# Mutating a minibinder against a YCII-related protein

The target is a YCII-related domain-containing protein from Alphaproteobacteria, possibly a single domain of it, and the starting design is a 70-residue minibinder.

Target sequence: MALLVSVTRVSHIPVGPELEEFHAAHKELFGDAAGKLIFLRDPNDANQAAVVGEVHDLEKMRAISRTPEGDAMMRKFGFVEQLSYFLEDD

Starting design: GPLTQEQLIQVIKNMFKGVIKQYGKDYLKAELDQQVEEAKESGMELVEKLKRFLDRIFEKALKEVEEEES

Co-folded model of the target and the binder:
Amino acid sequence: MALLVSVTRVSHIPVGPELEEFHAAHKELFGDAAGKLIFLRDPNDANQAAVVGEVHDLEKMRAISRTPEGDAMMRKFGFVEQLSYFLEDD
Amino acid sequence: GPLTQEQLIQVIKNMFKGVIKQYGKDYLKAELDQQVEEAKESGMELVEKLKRFLDRIFEKALKEVEEEES
């Protein structure tokens, strides 16, 4: 189990009811592989965010993200491209 | 290829500098503390690691903003 930290290109960052919808969809799809994601805005680039979350199974999380269903869900909620990431090991 | 861990941290630090310059350090600190509290309430196990990470980057960003403005 580790902490994922990513810099991500986004079309938007979900807020309010959309953010609640995203958290529910993310939990439904990723289950126990990944925990809740936290978005940190870049005030100088509306299309960039830092994304932080707990990861329980990195390979499973990546596999789910690559499915058509996973990809479509993430794109619906604003994810365009991860620029880079790292995990902080226990 | 992908950014190194150091380059990724630098990008996040620059994001924090932007928020501090636009909204002030107290605004950013409050926002980060709220995110940590929400993570804790949602059951995150690594919440102390998250807090240390965010605090570390916050302090680096704040120090740089203060040096640039002195």

All structures, and the effect of every mutation, come from computer prediction rather than measurement.

The binder lays three helices against the target's β-strands. On helix 1, Leu8, Val11, Ile12, Met15 and Phe16 cover a largely nonpolar surface that includes target Val7, Leu40, Ala50 and Phe86. Helix 2 rests Gln35 on target Ile38, and the following loop makes backbone hydrogen bonds to target Glu54. Helix 3 brings Lys49 and Leu50 against target Leu3, and Phe53 against target Val5 and Phe86.

Each trial mutates the best binder so far, called the template, and is compared with it.

## Trial 1: p.Met15Arg + p.Val19Ala + p.Gln35Ile

With p.Met15Arg + p.Val19Ala + p.Gln35Ile, predicted binding is weaker, and the template stays. Arg15 forms a salt bridge with target Asp42 but gives up methionine's packing against target Ala49 and Ala50. Ala19 only grazes target Pro43, and residue 35 shifts from target Ile38 to Leu40. Binder Ile9 and Phe16 also lose contacts. Lost nonpolar packing may outweigh the new charge pair, though no single mutation can be blamed.

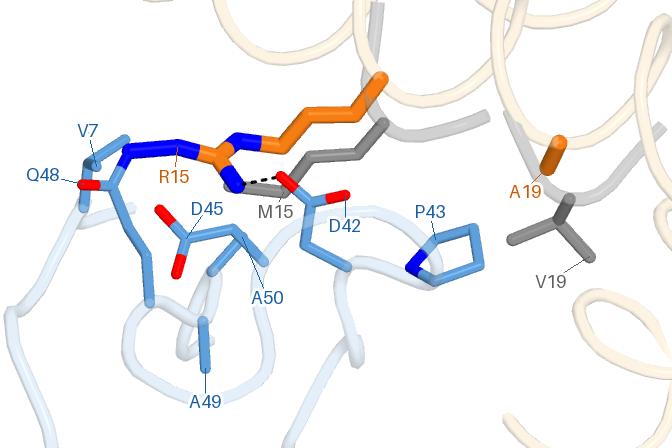
Close-up of p.Met15Arg + p.Val19Ala, with old side chains gray, new ones orange, and target residues, including Asp42, Pro43, Ala49 and Ala50, blue. In every panel, a dashed line is a polar contact in that particular model; the description keeps to bonds found in a majority of the models.

## Trial 2: p.Leu8Thr

The mutation p.Leu8Thr improves predicted binding and enters the template. In helix 1, leucine touches target Val5, Val7, Ser84, Tyr85 and Phe86. The smaller threonine keeps the contact with target Phe86 and hydrogen-bonds to target Ser84, which loses its bond to the backbone of binder Leu3. A compact, branched side chain may fit better here, where nonpolar and polar groups meet.

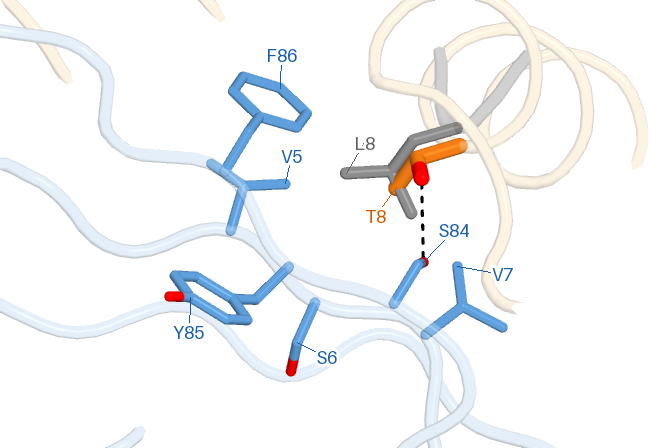
The p.Leu8Thr site with target Val5, Val7, Ser84, Tyr85 and Phe86.

## Trial 3: p.Val19Thr

The modelled interaction gets stronger with p.Val19Thr, which is carried forward. Valine in helix 1 rests against target Pro43, whereas threonine, similar in shape but more polar, hardly reaches it. A salt bridge between binder Arg56 and target Glu88 also disappears. These contacts do not explain the gain.

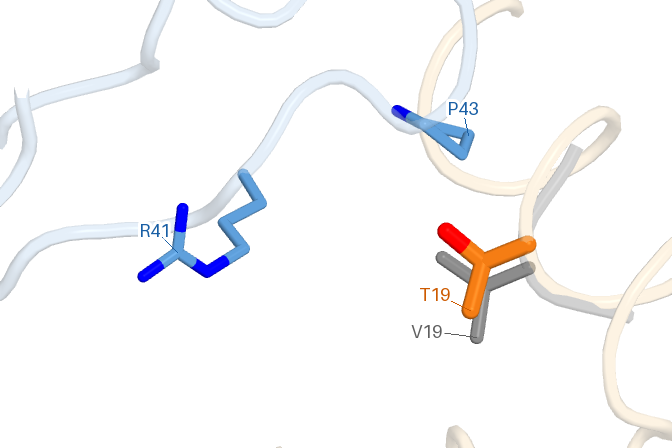
The p.Val19Thr site with target Arg41 and Pro43.

## Trial 4: p.Ile9Tyr

Predicted binding is essentially unchanged by p.Ile9Tyr, so the template keeps Ile9. Both side chains lie against target Phe86. Tyrosine adds a hydrogen bond to target Glu88, and binder Leu3 gains a backbone bond with target Leu83. New hydrogen bonds need not bring a net benefit, since polar groups give up bonds to water to form them.

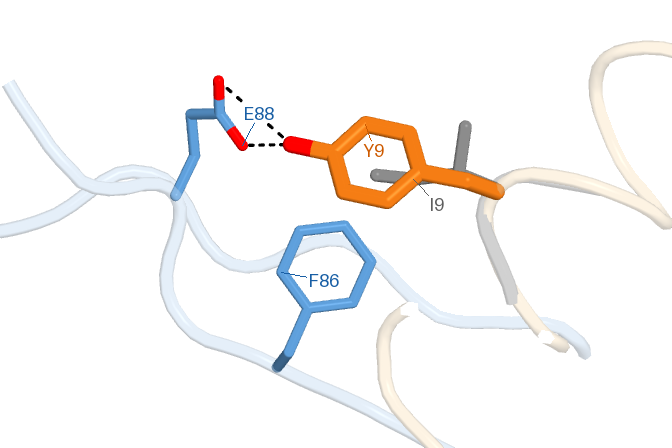
Close-up of p.Ile9Tyr beside target Phe86 and Glu88.

## Trial 5: p.Gly1Ser + p.Pro2Met + p.Ser42Asp

The combination p.Gly1Ser + p.Pro2Met + p.Ser42Asp outperforms the template in silico and replaces it. At the binder's N-terminus, Ser1 brushes target Leu83, and Met2 settles against target Ser84 and Tyr85, where proline makes little contact. In helix 2, binder Asp42 turns a glancing contact with target Lys36 into a salt bridge. Binder Leu3 also gains a backbone hydrogen bond with target Leu83, and binder Arg56 regains target Glu88. Either packing or charge pairing could be responsible, and this trial cannot separate them.

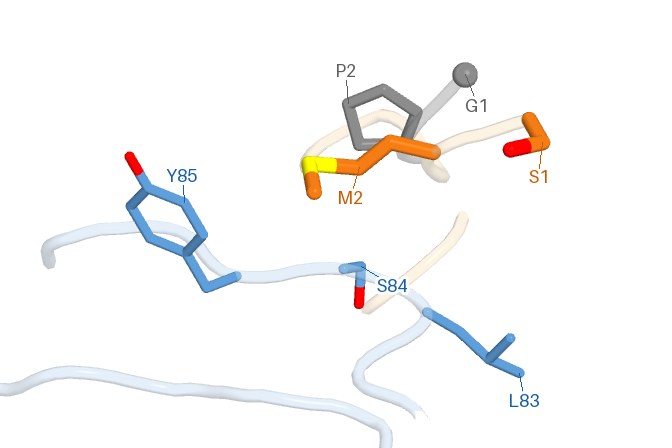
Close-up of p.Gly1Ser + p.Pro2Met with target Leu83, Ser84 and Tyr85.

## Trial 6: p.Met44Asn

After p.Met44Asn, predicted binding is far weaker, and Met44 stays. Both residues touch target Glu54 from the loop after helix 2, so the contacts do not account for so large a drop. One possibility is that methionine's long, nonpolar chain supports the loop in a way that short, polar asparagine cannot.

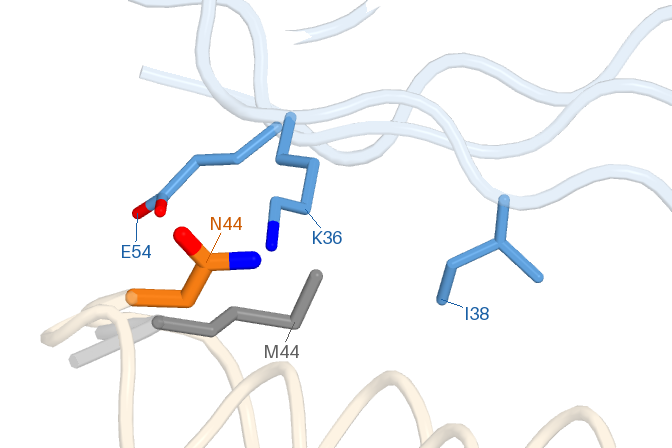
The p.Met44Asn site with target Lys36, Ile38 and Glu54.

## Trial 7: p.Val11Ile

The p.Val11Ile variant is about level with the template by the score and is not adopted. Isoleucine sits against target Val7 just as valine does, and its extra carbon finds no new partner.

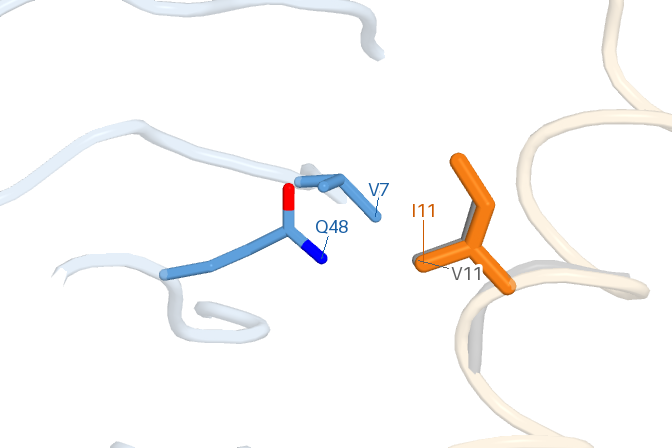
Close-up of p.Val11Ile with target Val7 and Gln48.

## Trial 8: p.Arg56Asn

With p.Arg56Asn, the modelled interaction stays about as strong, and the template keeps Arg56. Arginine reaches from helix 3 to pair with target Glu88, while the shorter, neutral asparagine makes no lasting contact. Binder Ile12 also loses touch with target Val7. The salt bridge therefore appears dispensable.

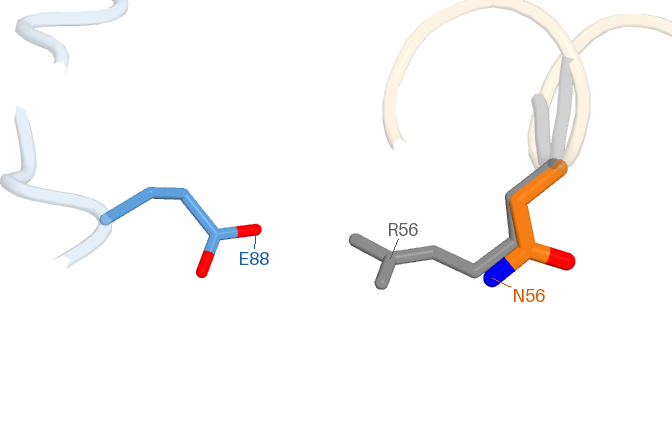
Close-up of p.Arg56Asn with target Glu88.

## Trial 9: p.Thr19Ala

The mutation p.Thr19Ala leaves predicted binding about the same, so Thr19 remains. Both residues only skim target Pro43, although binder Gln22 now hydrogen-bonds to that proline's backbone. Because alanine does as well, the gain in trial 3 may owe more to removing valine than to adding a hydroxyl.

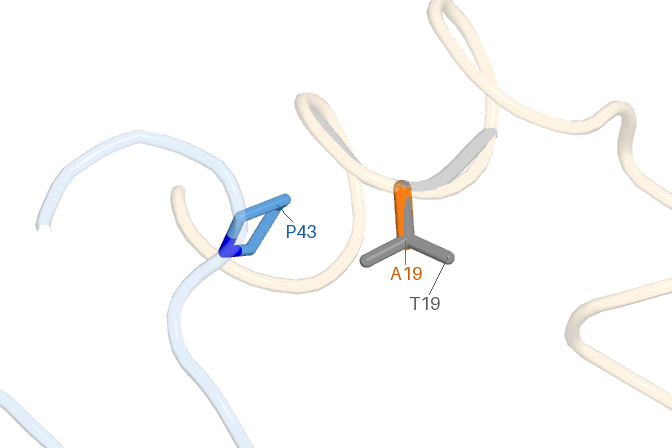
The p.Thr19Ala site beside target Pro43.

## Trial 10: p.Gln5Lys + p.Leu32Glu + p.Leu50Pro

Predicted binding is greatly reduced by p.Gln5Lys + p.Leu32Glu + p.Leu50Pro, and all three are dropped. Lys5 adds a salt bridge to target Glu88, while Glu32 loses leucine's faint contact with target Leu40. Pro50 keeps target Leu3 and Ile38 and adds target Val52, Gly53 and Glu54, but binder Met44 and Glu45 lose packing nearby. Proline lacks the backbone hydrogen that helices rely on, so it may distort helix 3, though its effect is not isolated.

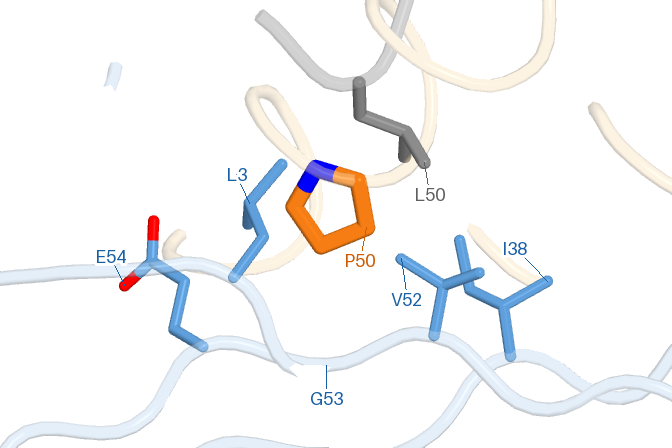
Close-up of p.Leu50Pro with target Leu3, Ile38, Val52, Gly53 and Glu54.

## Trial 11: p.Lys49Trp

The p.Lys49Trp variant underperforms in silico and is set aside. In helix 3, lysine lies along target Leu3, Glu88 and Asp89 and hydrogen-bonds to the backbone of the latter two. Tryptophan still touches target Leu3 and Glu88 but makes neither bond. The target's acidic tail probably suits a flexible, positively charged donor better than a rigid ring.

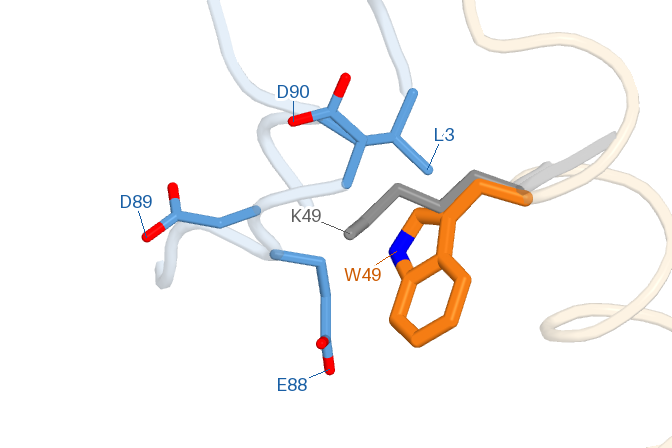
The p.Lys49Trp site with target Leu3, Glu88, Asp89 and Asp90.

## Trial 12: p.Val11His

The modelled interaction gets weaker with p.Val11His, so Val11 stays. Histidine retains the contact with target Val7 and adds a hydrogen bond to target Gln48. However, binder Met2 and Thr8 lose their packing against target Ser84, and binder Leu3 loses its backbone bond with target Leu83. The larger, polar ring may shift how helix 1 sits, at a cost the new bond does not repay.

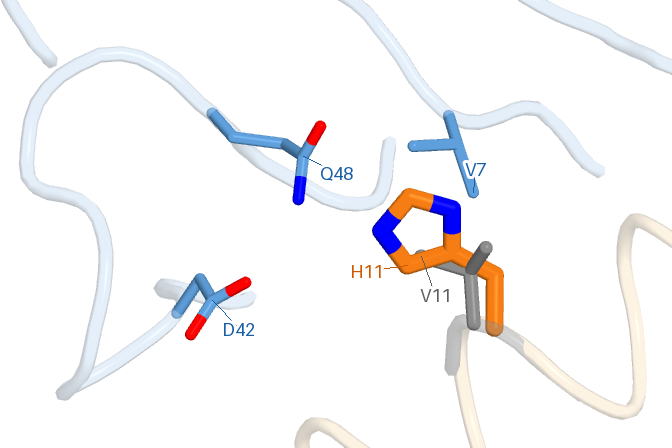
Close-up of p.Val11His with target Val7, Asp42 and Gln48.

## Trial 13: p.Gln35Asn

The p.Gln35Asn design is inferior by the score and is not kept. Asparagine carries the same amide as glutamine on a chain one carbon shorter, and both meet target Ile38 from helix 2. Reach may matter here, but the contacts show no clear cause.

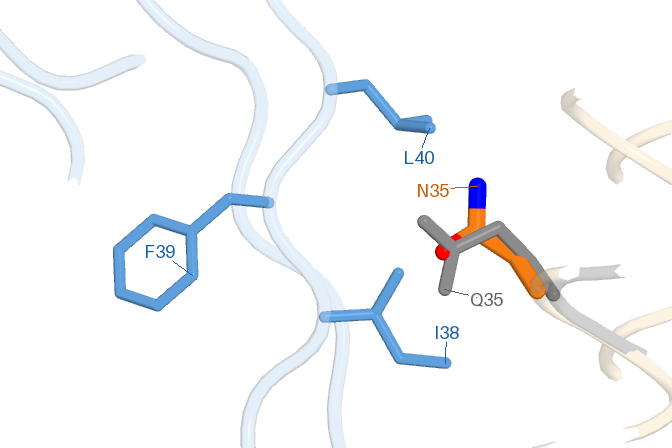
The p.Gln35Asn site with target Ile38, Phe39 and Leu40.

## Trial 14: p.Met2Pro

The reversion p.Met2Pro leaves predicted binding essentially unchanged, and the template retains Met2. Proline gives up the packing against target Ser84 and Tyr85, and the backbone bond between binder Leu3 and target Leu83 goes too. This suggests that the gain in trial 5 rests on the other mutations. Binder Asp42, with its salt bridge, is the likelier source, though it is not separated from Ser1.

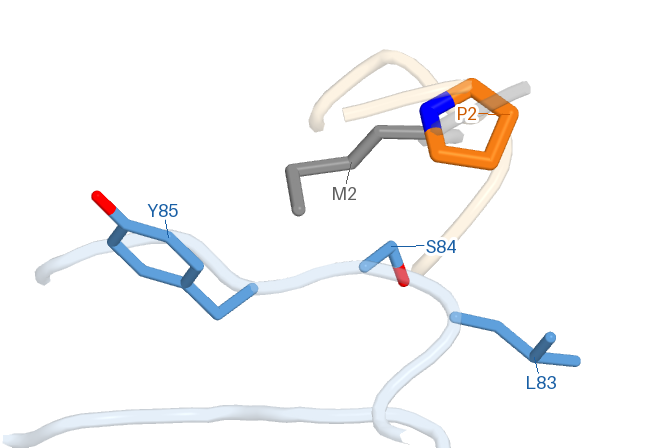
Close-up of p.Met2Pro with target Leu83, Ser84 and Tyr85.

## Trial 15: p.Thr8Ile + p.Val11Leu + p.Leu46Trp

Together, p.Thr8Ile + p.Val11Leu + p.Leu46Trp roughly match the template in silico and are not carried forward. Ile8 loses the hydrogen bond to target Ser84 but adds contact with target Tyr85, and Leu11 stays on target Val7. In the loop, Trp46 reaches target Val52 and Gly53 while losing the backbone bond to target Glu54. Gains and losses may cancel, so none of these mutations is shown to be neutral alone.

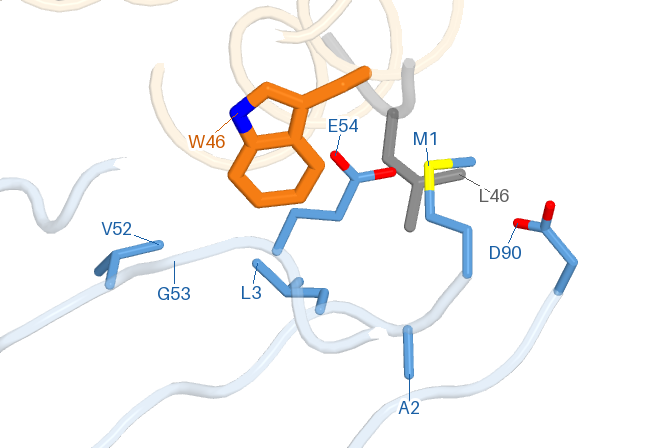
The p.Leu46Trp site with target Met1, Leu3, Val52, Gly53 and Glu54.

## Trial 16: p.Leu50Trp

Predicted binding is much weaker with p.Leu50Trp, and Leu50 stays. Leucine fits against target Leu3 and Ile38, whereas tryptophan trades the latter for target Leu40 and Val52. Binder Gln35 also leaves target Ile38, and binder Arg56 loses its salt bridge. The bulky ring probably overfills this site and disturbs the packing around it.

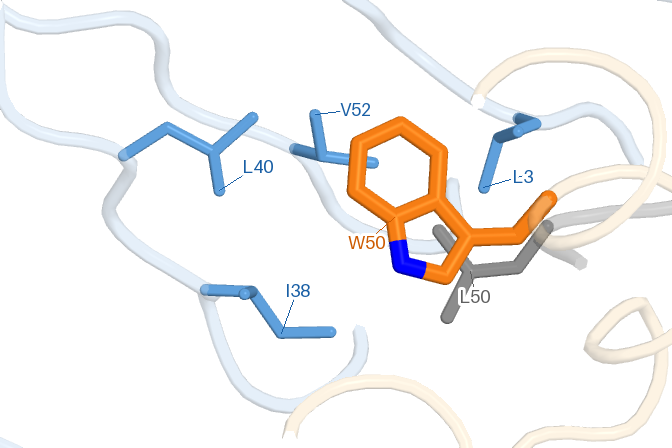
Close-up of p.Leu50Trp with target Leu3, Ile38, Leu40 and Val52.

## Trial 17: p.Glu38Leu

The mutation p.Glu38Leu makes no appreciable difference to predicted binding and is left out. Neither residue at this helix 2 position holds a contact with the target, so the added nonpolar surface apparently has nothing to cover.

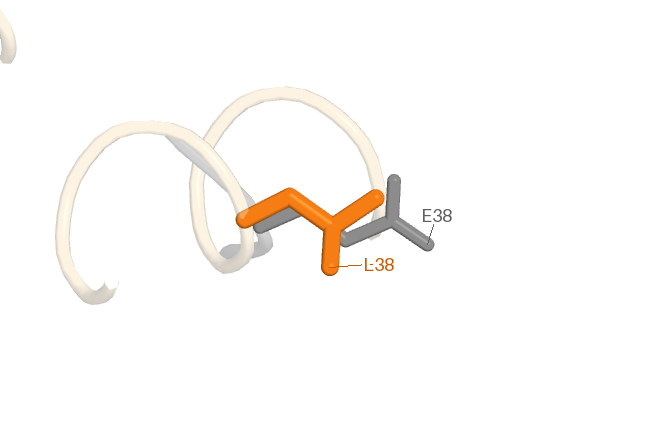
Close-up of p.Glu38Leu, with no target residue near enough to be drawn.

## Trial 18: p.Lys49Phe

With p.Lys49Phe, predicted binding is reduced, and the template keeps lysine. Phenylalanine touches the same target residues, Leu3, Glu88 and Asp89, but its ring cannot form lysine's hydrogen bonds. Binder Ile12 and Leu50 also lose some packing. As with tryptophan, the result suggests that packing alone does not replace the charged amino group.

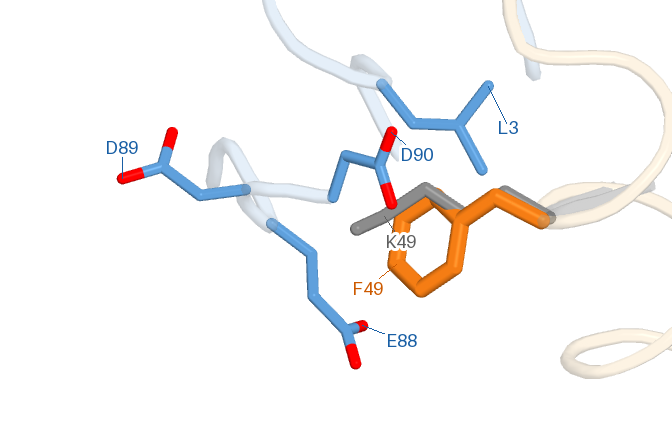
The p.Lys49Phe site with target Leu3, Glu88, Asp89 and Asp90.

## Trial 19: p.Met15Arg + p.Gly18Met + p.Leu46Trp

The combination p.Met15Arg + p.Gly18Met + p.Leu46Trp is far inferior by the score and is discarded. Arg15 pairs with target Asp42 and bonds to the backbone of target Leu40, but leaves target Ala50. Met18 gains packing against target Asn44, while Trp46 trades target Leu3 for target Val55 and His56. Binder Ile12, Glu45 and Leu50 lose contacts too. Three larger side chains may unsettle the nonpolar packing, but their separate effects are unknown.

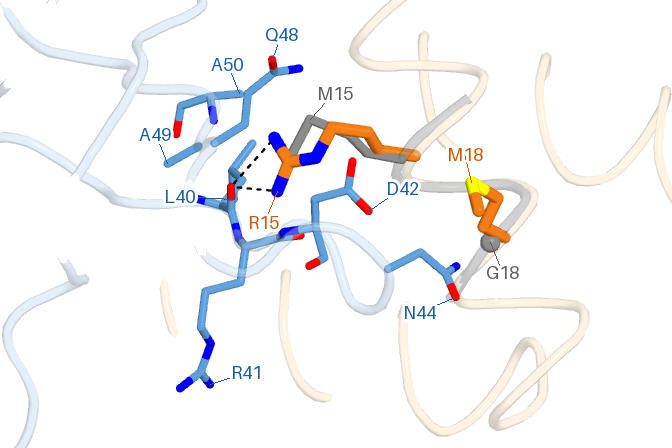
Close-up of p.Met15Arg + p.Gly18Met with target Leu40, Asp42, Asn44, Ala49 and Ala50.

## The final design

The best design is the template from trial 5, carrying p.Gly1Ser + p.Pro2Met + p.Leu8Thr + p.Val19Thr + p.Ser42Asp. Its predicted binding is far stronger than that of the starting design, and its interface is modelled with confidence.

Final design: SMLTQEQTIQVIKNMFKGTIKQYGKDYLKAELDQQVEEAKEDGMELVEKLKRFLDRIFEKALKEVEEEES

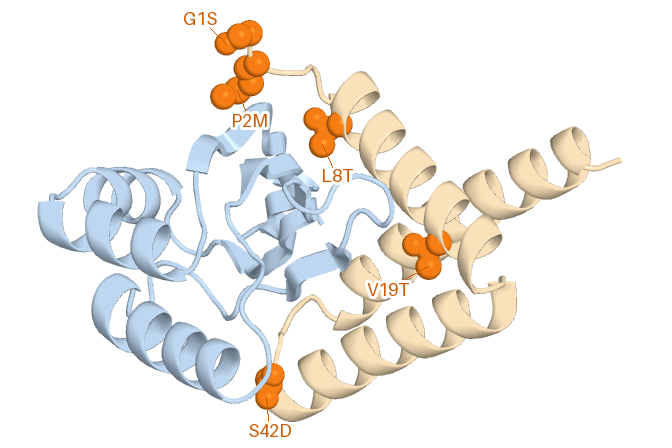
The whole final complex, with the target pale blue, the binder pale orange and the side chains that differ from the start as orange spheres.

## What this target wants from a binder

The predictions favor moderately sized, mostly nonpolar side chains over the target's strands. Binder Val11, Ile12, Met15, Leu46 and Leu50, together with the rings of Phe16 and Phe53, cover target Leu3, Val5, Val7, Ile38, Leu40, Ala50 and Phe86. Single mutations argue most strongly for keeping binder Leu50 and Met44, and also support Gln35 and an aliphatic residue such as valine or isoleucine at position 11.

Around that surface, the predictions favor threonine over leucine at binder position 8, beside target Ser84, and threonine or alanine over valine at binder position 19. They also favor binder Lys49, bonding to the backbone of the target's acidic tail, and probably an acid at binder position 42, facing target Lys36. Binder positions 2, 9, 38 and 56 tolerate the substitutions tried.

On the binder, the predictions argue against tryptophan at 50, aromatic rings at 49, histidine at 11 and asparagine at 35 or 44. Proline at 50 and arginine at 15 are also suspect, although both appear only in combinations. An added hydrogen bond or salt bridge does not reliably improve predicted binding, especially when existing packing is lost along the way.